Researcher: The target is an ATP-binding protein from Actinomycetes: MEVKIGVQHAPREIVLESGQTAEEVEQSVADALAGKAQLLSLTDDKGRKVLVPADRIAYVEIGEPTTRRVGFGAL

The starting nanobody, numbered sequentially along its chain, is: QVQLVESGGGLVQTGDSLRLSCAASGRTSGIIVMGWFRQAPGKERELVAAISVSRGTTYYADFAKGRFTISRDNAKNMLYLRMSSLKPEDTAVYYCAAIARLGRGRRILPFDYWGQGTQVTVSS

This is the structural model for those sequences.
């Protein structure tokens, strides 16, 4: 699913595709924002880590699960 | 909208215990974290403790570890902070705060909901 991270004073939000569940991402965000972690650490669907300082997070948006079969006009 | 109302502050002596309460109302189903902050005169507001709603996972600032306990009653939408072995340094206004998902989106903002604060004063 898609995750968007707004970073304070940054002109662009960070966007990643996560293989984690929405609940897992939400818990990681909660831990960072609650001070349990200094960094928000999320892993994209290719195993790469995205690290954001917890005190720089302006917002996190967890996208809806996408319908897998795709293509306008496709069945 | 989430509303938070603190209670339980007061004047106590060094070594005393005190329990703070926070009642949450409004759209409480979207709350994902609740926490306590404090602000002493001339200092910046600082996190004291936090608890996740879904798992009950707790975090404590170093000064609070071993002395303070955060807990939540899900059925009543109440957050508590039990403070023991209080010291004059713990004198501050204590705030209840929450992180909640907004509207239909899954957007999460850092602690966006705050109570009015309750004064805790610890005398020597």
């Amino acid at each position: 699913m898609e995750v968007k991270i707004g970073v304070q004073h940054a002109p662009r939000e960070i966007v990643l595709e996560s293989g984690q569940t929405a609940e897992e991402v939400e818990q990681s965000v909660a831990d960072a924002l609650a001070g349990k972690a200094q960094l928000l650490s999320l892993t994209d669907d290719k195993g790469r880590k995205v690290l954001v300082p917890a005190d720089r997070i302006a917002y996190v948006e967890i996208g809806e699960p996408t319908t897998r079969r795709v293509g306008f006009g496709a069945l | 909208q989430v509303q938070l109302v603190e209670s339980g502050g007061g004047l106590v002596q060094t070594g005393d215990s005190l329990r703070l309460s926070c009642a949450a109302s409004g759209r409480t189903s979207g709350i994902i974290v609740m926490g306590w902050f404090r602000q002493a005169p001339g200092k910046e507001r600082e996190l004291v403790a936090a608890i996740s709603v879904s798992r009950g996972t707790t975090y404590y600032a170093d000064f609070a570890k071993g002395r303070f306990t955060i807990s939540r009653d899900n059925a009543k939408n109440m957050l508590y902070l039990r403070m023991s072995s209080l010291k004059p340094e713990d004198t501050a206004v204590y705030y209840c705060a929450a992180i909640a998902r907004l509207g239909r989106g899954r957007r999460i903002l850092p602690f966006d909901y705050w109570g009015q604060g309750t004064q805790v004063t610890v005398s020597s």

Modeller: All the structures and changes in binding here are predictions, not measurements.

Researcher: Is the binder's Ile108Lys variant better, worse or the same as the starting design, our first reference?

Modeller: Far worse, by prediction. Ile108, in CDR3, rests against the target's Val29 and Ile62 and forms a backbone hydrogen bond with Val60. With lysine there is no reliable model of the complex, probably because a charge is poorly tolerated in that hydrophobic spot.

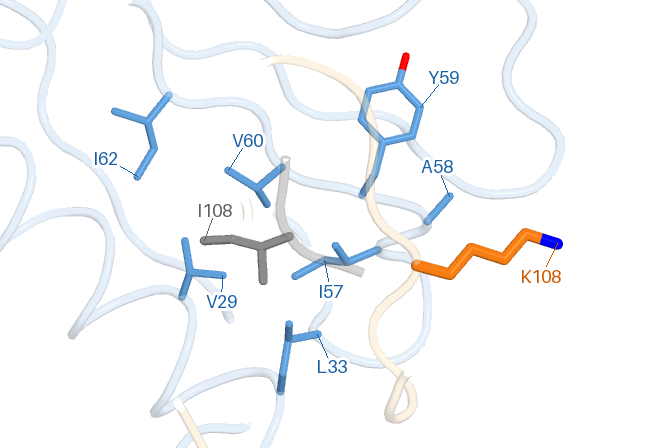
Ile108Lys overlaid on the earlier pose near the target's Val29, Val60 and Ile62, with the old side chain gray, the new one orange and target residues blue. In every panel, a dashed line is a polar contact in that particular model; the text counts only contacts that most of the models share.

Researcher: Would Leu109Glu, next along CDR3, make binding worse or better?

Modeller: Better, the prediction says, so this becomes the reference. Both leucine and glutamate only graze the target's Leu33, Ala58 and Tyr59, and the binder's Pro110 loses its contact with Ala58. The contacts don't explain the gain.

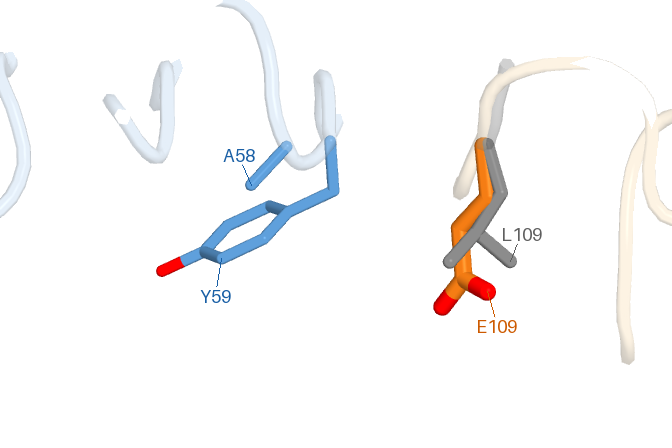
Leu109Glu beside the target's Ala58 and Tyr59.

Researcher: How does binding shift, if at all, with Arg107Met?

Modeller: Predicted binding shifts downward, so arginine stays. In the reference, this CDR3 residue lies against the target's Tyr59. Methionine keeps that contact and also touches Glu61, but it has no charge. Arginine forms a salt bridge with Glu61 in the starting design, so a positive charge may help here even without a steady pairing.

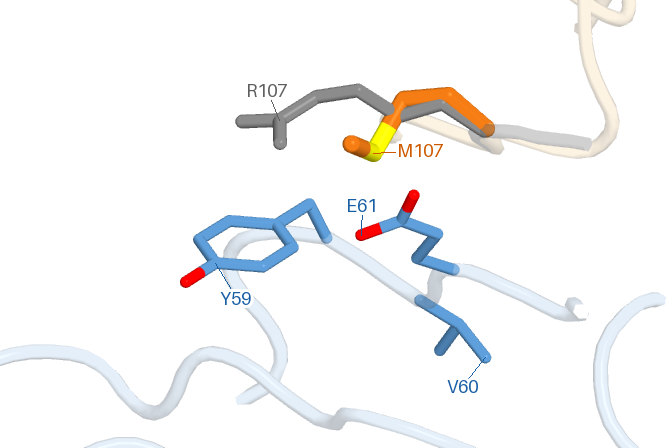
Arg107Met with the target's Tyr59, Val60 and Glu61.

Researcher: Where does Ile108Lys land relative to the reference that carries Glu109?

Modeller: Far below it in the predictions. Isoleucine still meets the target's Val29 and bonds to the Val60 backbone, while lysine again leaves the binder without a dependable placement. The acidic neighbour evidently doesn't compensate.

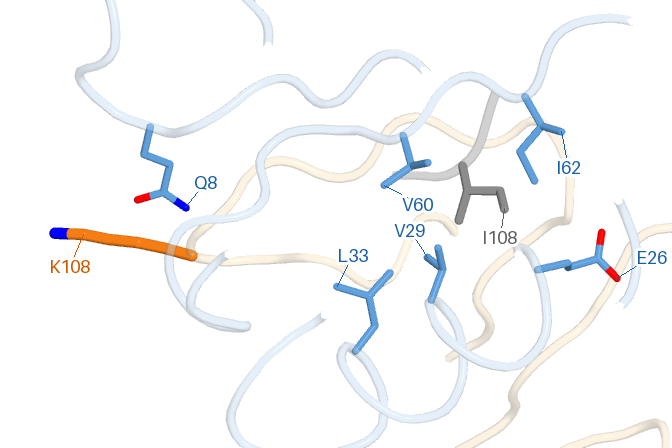
Ile108Lys superimposed on the reference pose, near the target's Val29, Leu33, Val60 and Ile62.

Researcher: Describe the change in predicted affinity from Phe111Trp.

Modeller: Predicted affinity rises, and Trp111 is carried forward. Phenylalanine at this CDR3 position only brushes the target's Leu33, whereas tryptophan hydrogen-bonds to that residue's backbone. Its indole NH supplies a donor that phenylalanine lacks, which plausibly accounts for the gain.

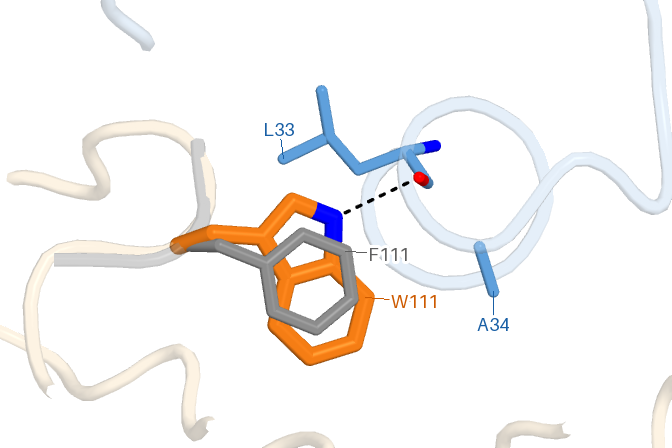
Phe111Trp next to the target's Leu33 and Ala34.

Researcher: Is Ile108Phe better than the reference, worse or the same?

Modeller: It is predicted to be worse, and isoleucine stays. Phenylalanine keeps the Val29 contact and the Val60 backbone bond, and also reaches the target's Glu26 and Ile62. The binder's Arg107 gains a contact with Glu61 too. More contact is not always a better fit: a flat ring may suit this space less well than a compact, branched side chain.

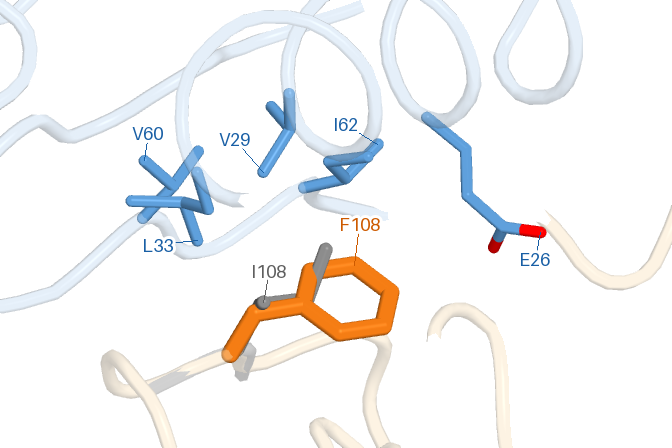
Ile108Phe among the target's Glu26, Val29, Leu33, Val60 and Ile62.

Researcher: Would Ser52Val, in CDR2, weaken binding or strengthen it?

Modeller: It is expected to strengthen it, giving a new reference. Serine hardly reaches the target's Gln27, while valine settles against Ala30. The binder's Val33 also picks up Ala34, though its Thr57 loses Lys36. A small hydrophobic group seems well matched to these alanines on the target's helix.

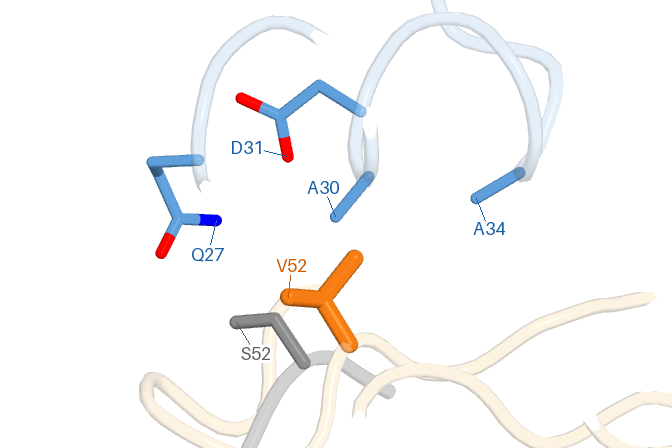
Ser52Val facing the target's Gln27, Ala30, Asp31 and Ala34.

Researcher: Does binding shift with Trp111Tyr?

Modeller: It shifts downward in the model, so tryptophan remains. Tyrosine only skims the target's Leu33 and Ala34, without the hydrogen bond to the Leu33 backbone. Its hydroxyl is a donor, but presumably in the wrong place. Elsewhere, the binder's Thr57 regains Lys36, and the binder's Tyr59 loses a hydrogen bond to Asp31.

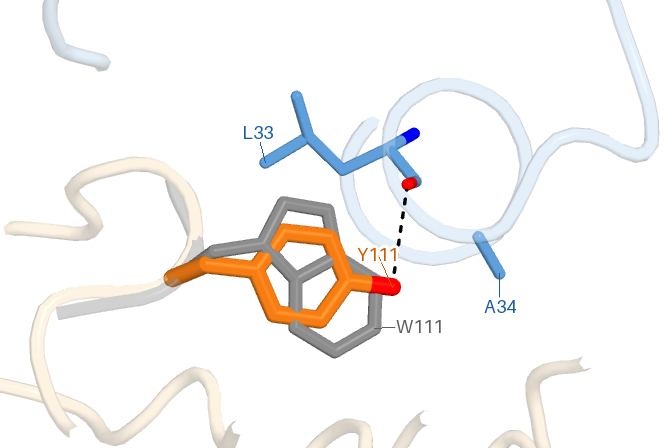
Trp111Tyr beside the target's Leu33 and Ala34.

Researcher: Where does Thr57Ser land against the reference?

Modeller: About on par in predicted binding, so it isn't kept. Neither side chain at this CDR2 position holds a steady contact with the target, which may be why the methyl group is dispensable. The binder's Arg106 gains contact with Ala22 and a salt bridge to Glu23, while its Tyr59 loses the Asp31 bond.

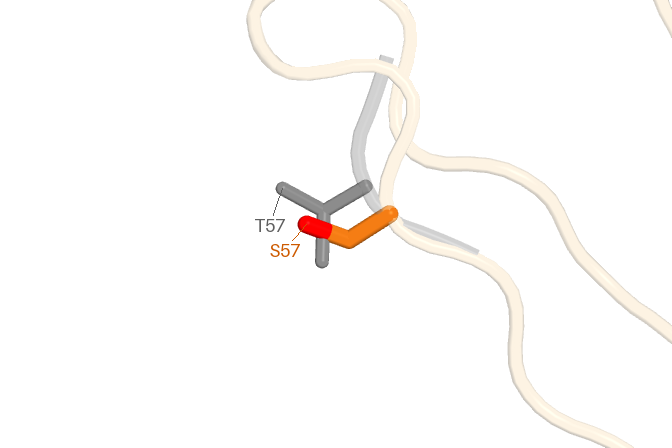
Thr57Ser, with no target residue near enough to be drawn.

Researcher: What does Arg55Asp do to predicted affinity?

Modeller: Predicted affinity holds roughly steady, and the reference is unchanged. Arg55, in CDR2, leans on the target's Gln27 and forms a salt bridge with Asp31. Aspartate hydrogen-bonds to Gln27 but puts a like charge near Asp31. The binder's Thr57 gains a hydrogen bond to Lys36, and its Tyr59 loses the one to Asp31. Gains and losses may cancel, or the salt bridge may be worth little.

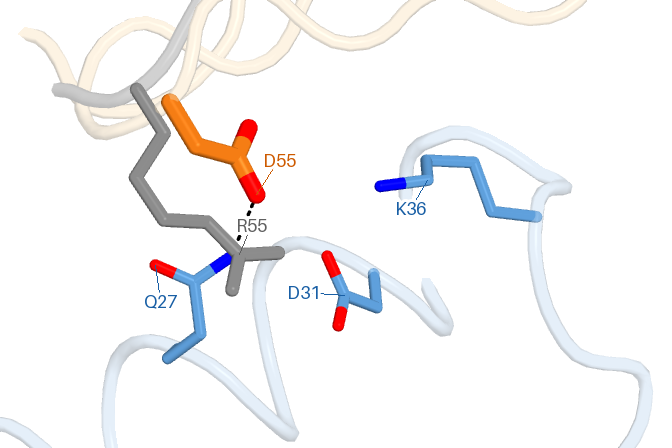
Arg55Asp with the target's Gln27, Asp31 and Lys36.

Researcher: Is Val52Leu better, worse or no different?

Modeller: Worse, as computed, so valine stays. Leucine still touches the target's Ala30, but its neighbours suffer: the binder's Val33 loses Ala34, Ser54 loses its hydrogen bond to Gln27, and Arg55 no longer rests on Gln27. The longer side chain probably props CDR2 away from the helix.

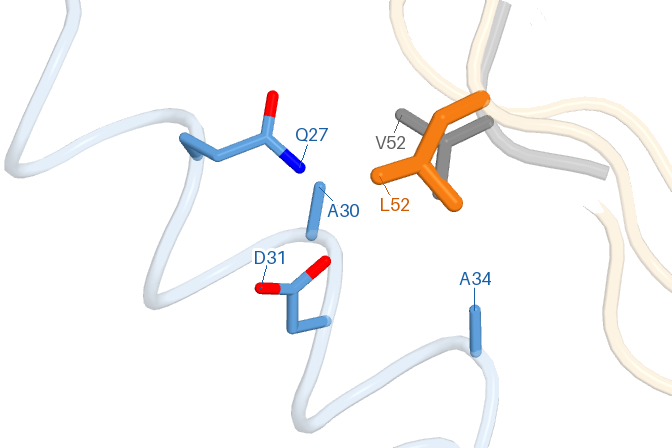
Val52Leu opposite the target's Gln27, Ala30, Asp31 and Ala34.

Researcher: Would Pro110Leu hurt binding or help it?

Modeller: It is predicted to hurt a great deal, and proline is retained. Both residues contact the target's Leu33, Ile57 and Ala58, but with leucine the binder's Ile108 loses Val29. Proline restricts the backbone, so it may hold CDR3 in the shape that seats Ile108. Leucine's bulk could also be to blame.

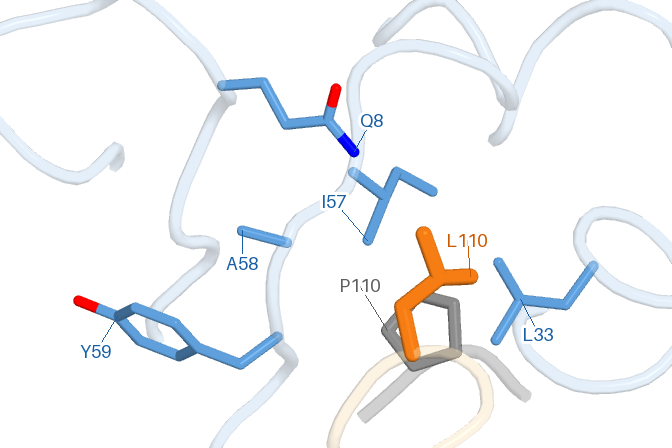
Pro110Leu near the target's Leu33, Ile57 and Ala58.

Researcher: Which way, if any, does binding move with Trp111Leu?

Modeller: Sharply downward in the prediction, so Trp111 stays. Tryptophan bonds to the backbone of the target's Leu33, and the leucine variant yields no trustworthy bound structure. Phenylalanine and tyrosine lack that bond yet still dock, which suggests that a large aromatic ring matters as well.

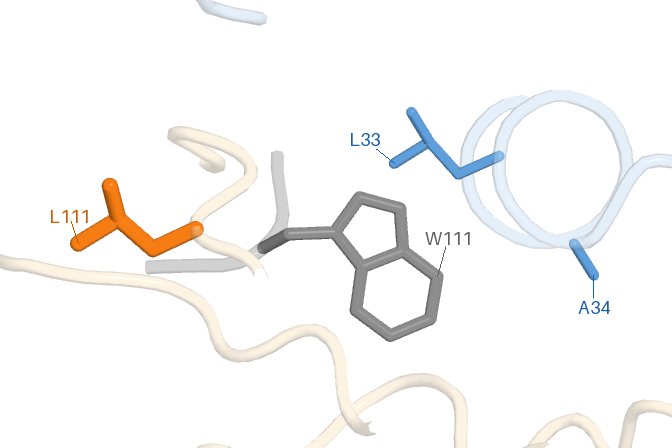
Trp111Leu laid out near the target's Leu33 and Ala34.

Researcher: Where does the binder's Tyr59Lys land?

Modeller: About level with the reference by prediction, and it isn't adopted. This CDR2 tyrosine hydrogen-bonds to the target's Asp31 and lies across Asp31, Ala34, Gly35 and Lys36. Lysine keeps only Gly35. Perhaps in compensation, the backbone of the binder's Thr58 bonds to Lys36, and its Arg106 meets Ala22 and forms a salt bridge with Glu23.

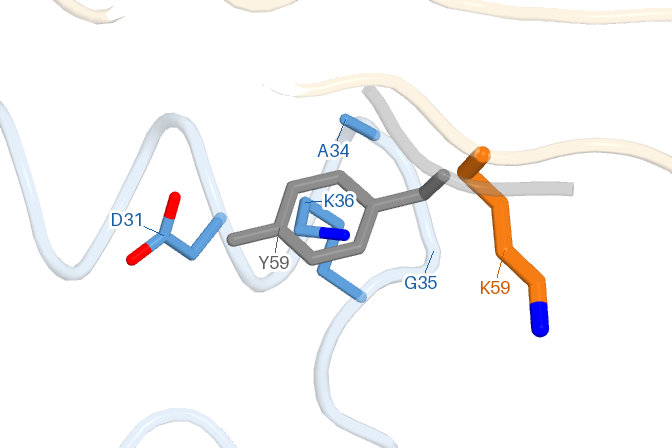
Tyr59Lys by the target's Asp31, Ala34, Gly35 and Lys36.

Researcher: And how does predicted affinity change with Tyr59Ser?

Modeller: Predicted affinity stays about the same, so the reference stands. Serine trades the tyrosine's contacts for a hydrogen bond to the backbone of the target's Ala34. The binder's Thr58 again bonds to Lys36, and its Arg106 touches Ala22. With such different side chains tolerated, the ring appears less important than its contacts suggest.

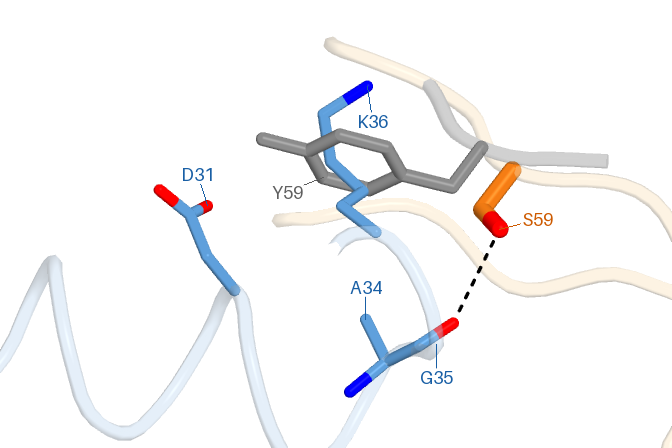
Tyr59Ser by the target's Asp31, Ala34, Gly35 and Lys36.

Researcher: Is Gly30Ser + Arg55Asp + Thr57Ser + Arg101Asn better, worse or the same as the reference?

Modeller: Better in predicted binding, and all four replacements are kept. The binder's position 30, in CDR1, has no steady target contact before or after. Asp55 again swaps the Asp31 salt bridge for a hydrogen bond to Gln27, leaving like charges close. Ser57 now touches and hydrogen-bonds to the target's Lys36. In CDR3, Asn101 hydrogen-bonds to Glu26 in place of arginine's packing and salt bridge.

Elsewhere, the binder's Arg104 gains contact with Gly63 and Glu64 and bonds to the Gly63 backbone. Its Tyr59 loses the Asp31 bond, Arg106 loses a backbone bond to Ile62, and Pro110 loses Ile57. Arg55Asp and Thr57Ser each change little alone, and the other two aren't tried separately, so no single replacement can take the credit.

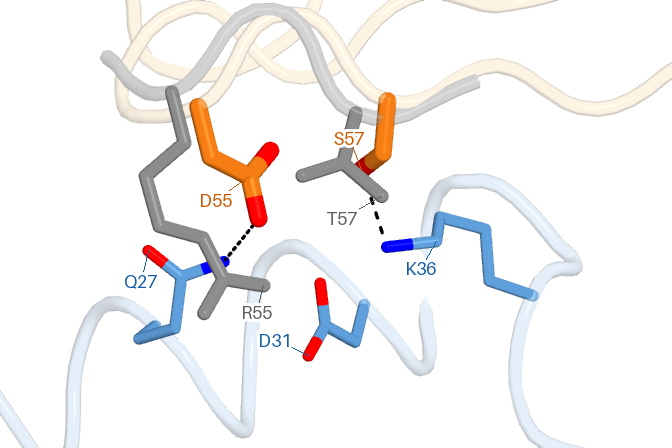
Arg55Asp and Thr57Ser with the target's Gln27, Asp31 and Lys36.

Researcher: Which design is best overall?

Modeller: That one, carrying Gly30Ser + Ser52Val + Arg55Asp + Thr57Ser + Arg101Asn + Leu109Glu + Phe111Trp. It is predicted to bind far better than the start, with a confidently modelled interface. Its sequence is: QVQLVESGGGLVQTGDSLRLSCAASGRTSSIIVMGWFRQAPGKERELVAAIVVSDGSTYYADFAKGRFTISRDNAKNMLYLRMSSLKPEDTAVYYCAAIANLGRGRRIEPWDYWGQGTQVTVSS

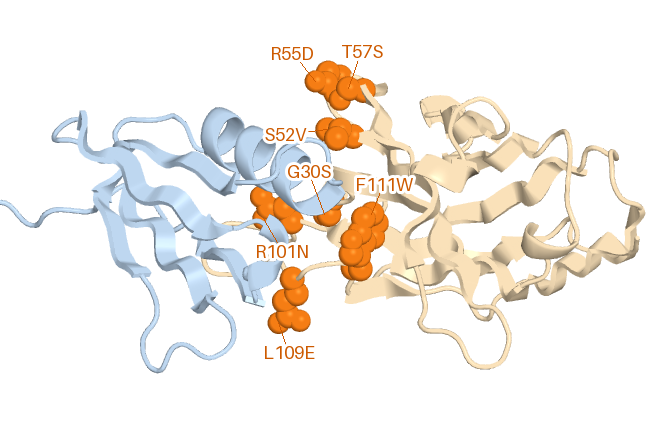
The whole final complex, with the target pale blue, the binder pale orange and side chains that differ from the start as orange spheres.

Researcher: What does this target want from a binder?

Modeller: The predictions favor a hydrophobic core in CDR3. Ile108 meets the target's Val29 and pairs with the strand backbone at Val60, and Pro110 covers Leu33 and Ala58. Tryptophan does best at binder position 111, although its bond to Leu33 isn't among the final model's contacts. Beside this core, arginine is preferred to methionine at 107, and glutamate to leucine at 109.

Against the target's helix, they favor a small branched hydrophobe at binder position 52, facing Ala30. Positions 55, 57 and 59 tolerate the polar alternatives tried, and the best design offers hydrogen bonds to the target's Glu26, Gln27 and Lys36.

The predictions argue most strongly against lysine at 108 and leucine at 110 or 111, and also against extra bulk, whether leucine at 52 or phenylalanine at 108.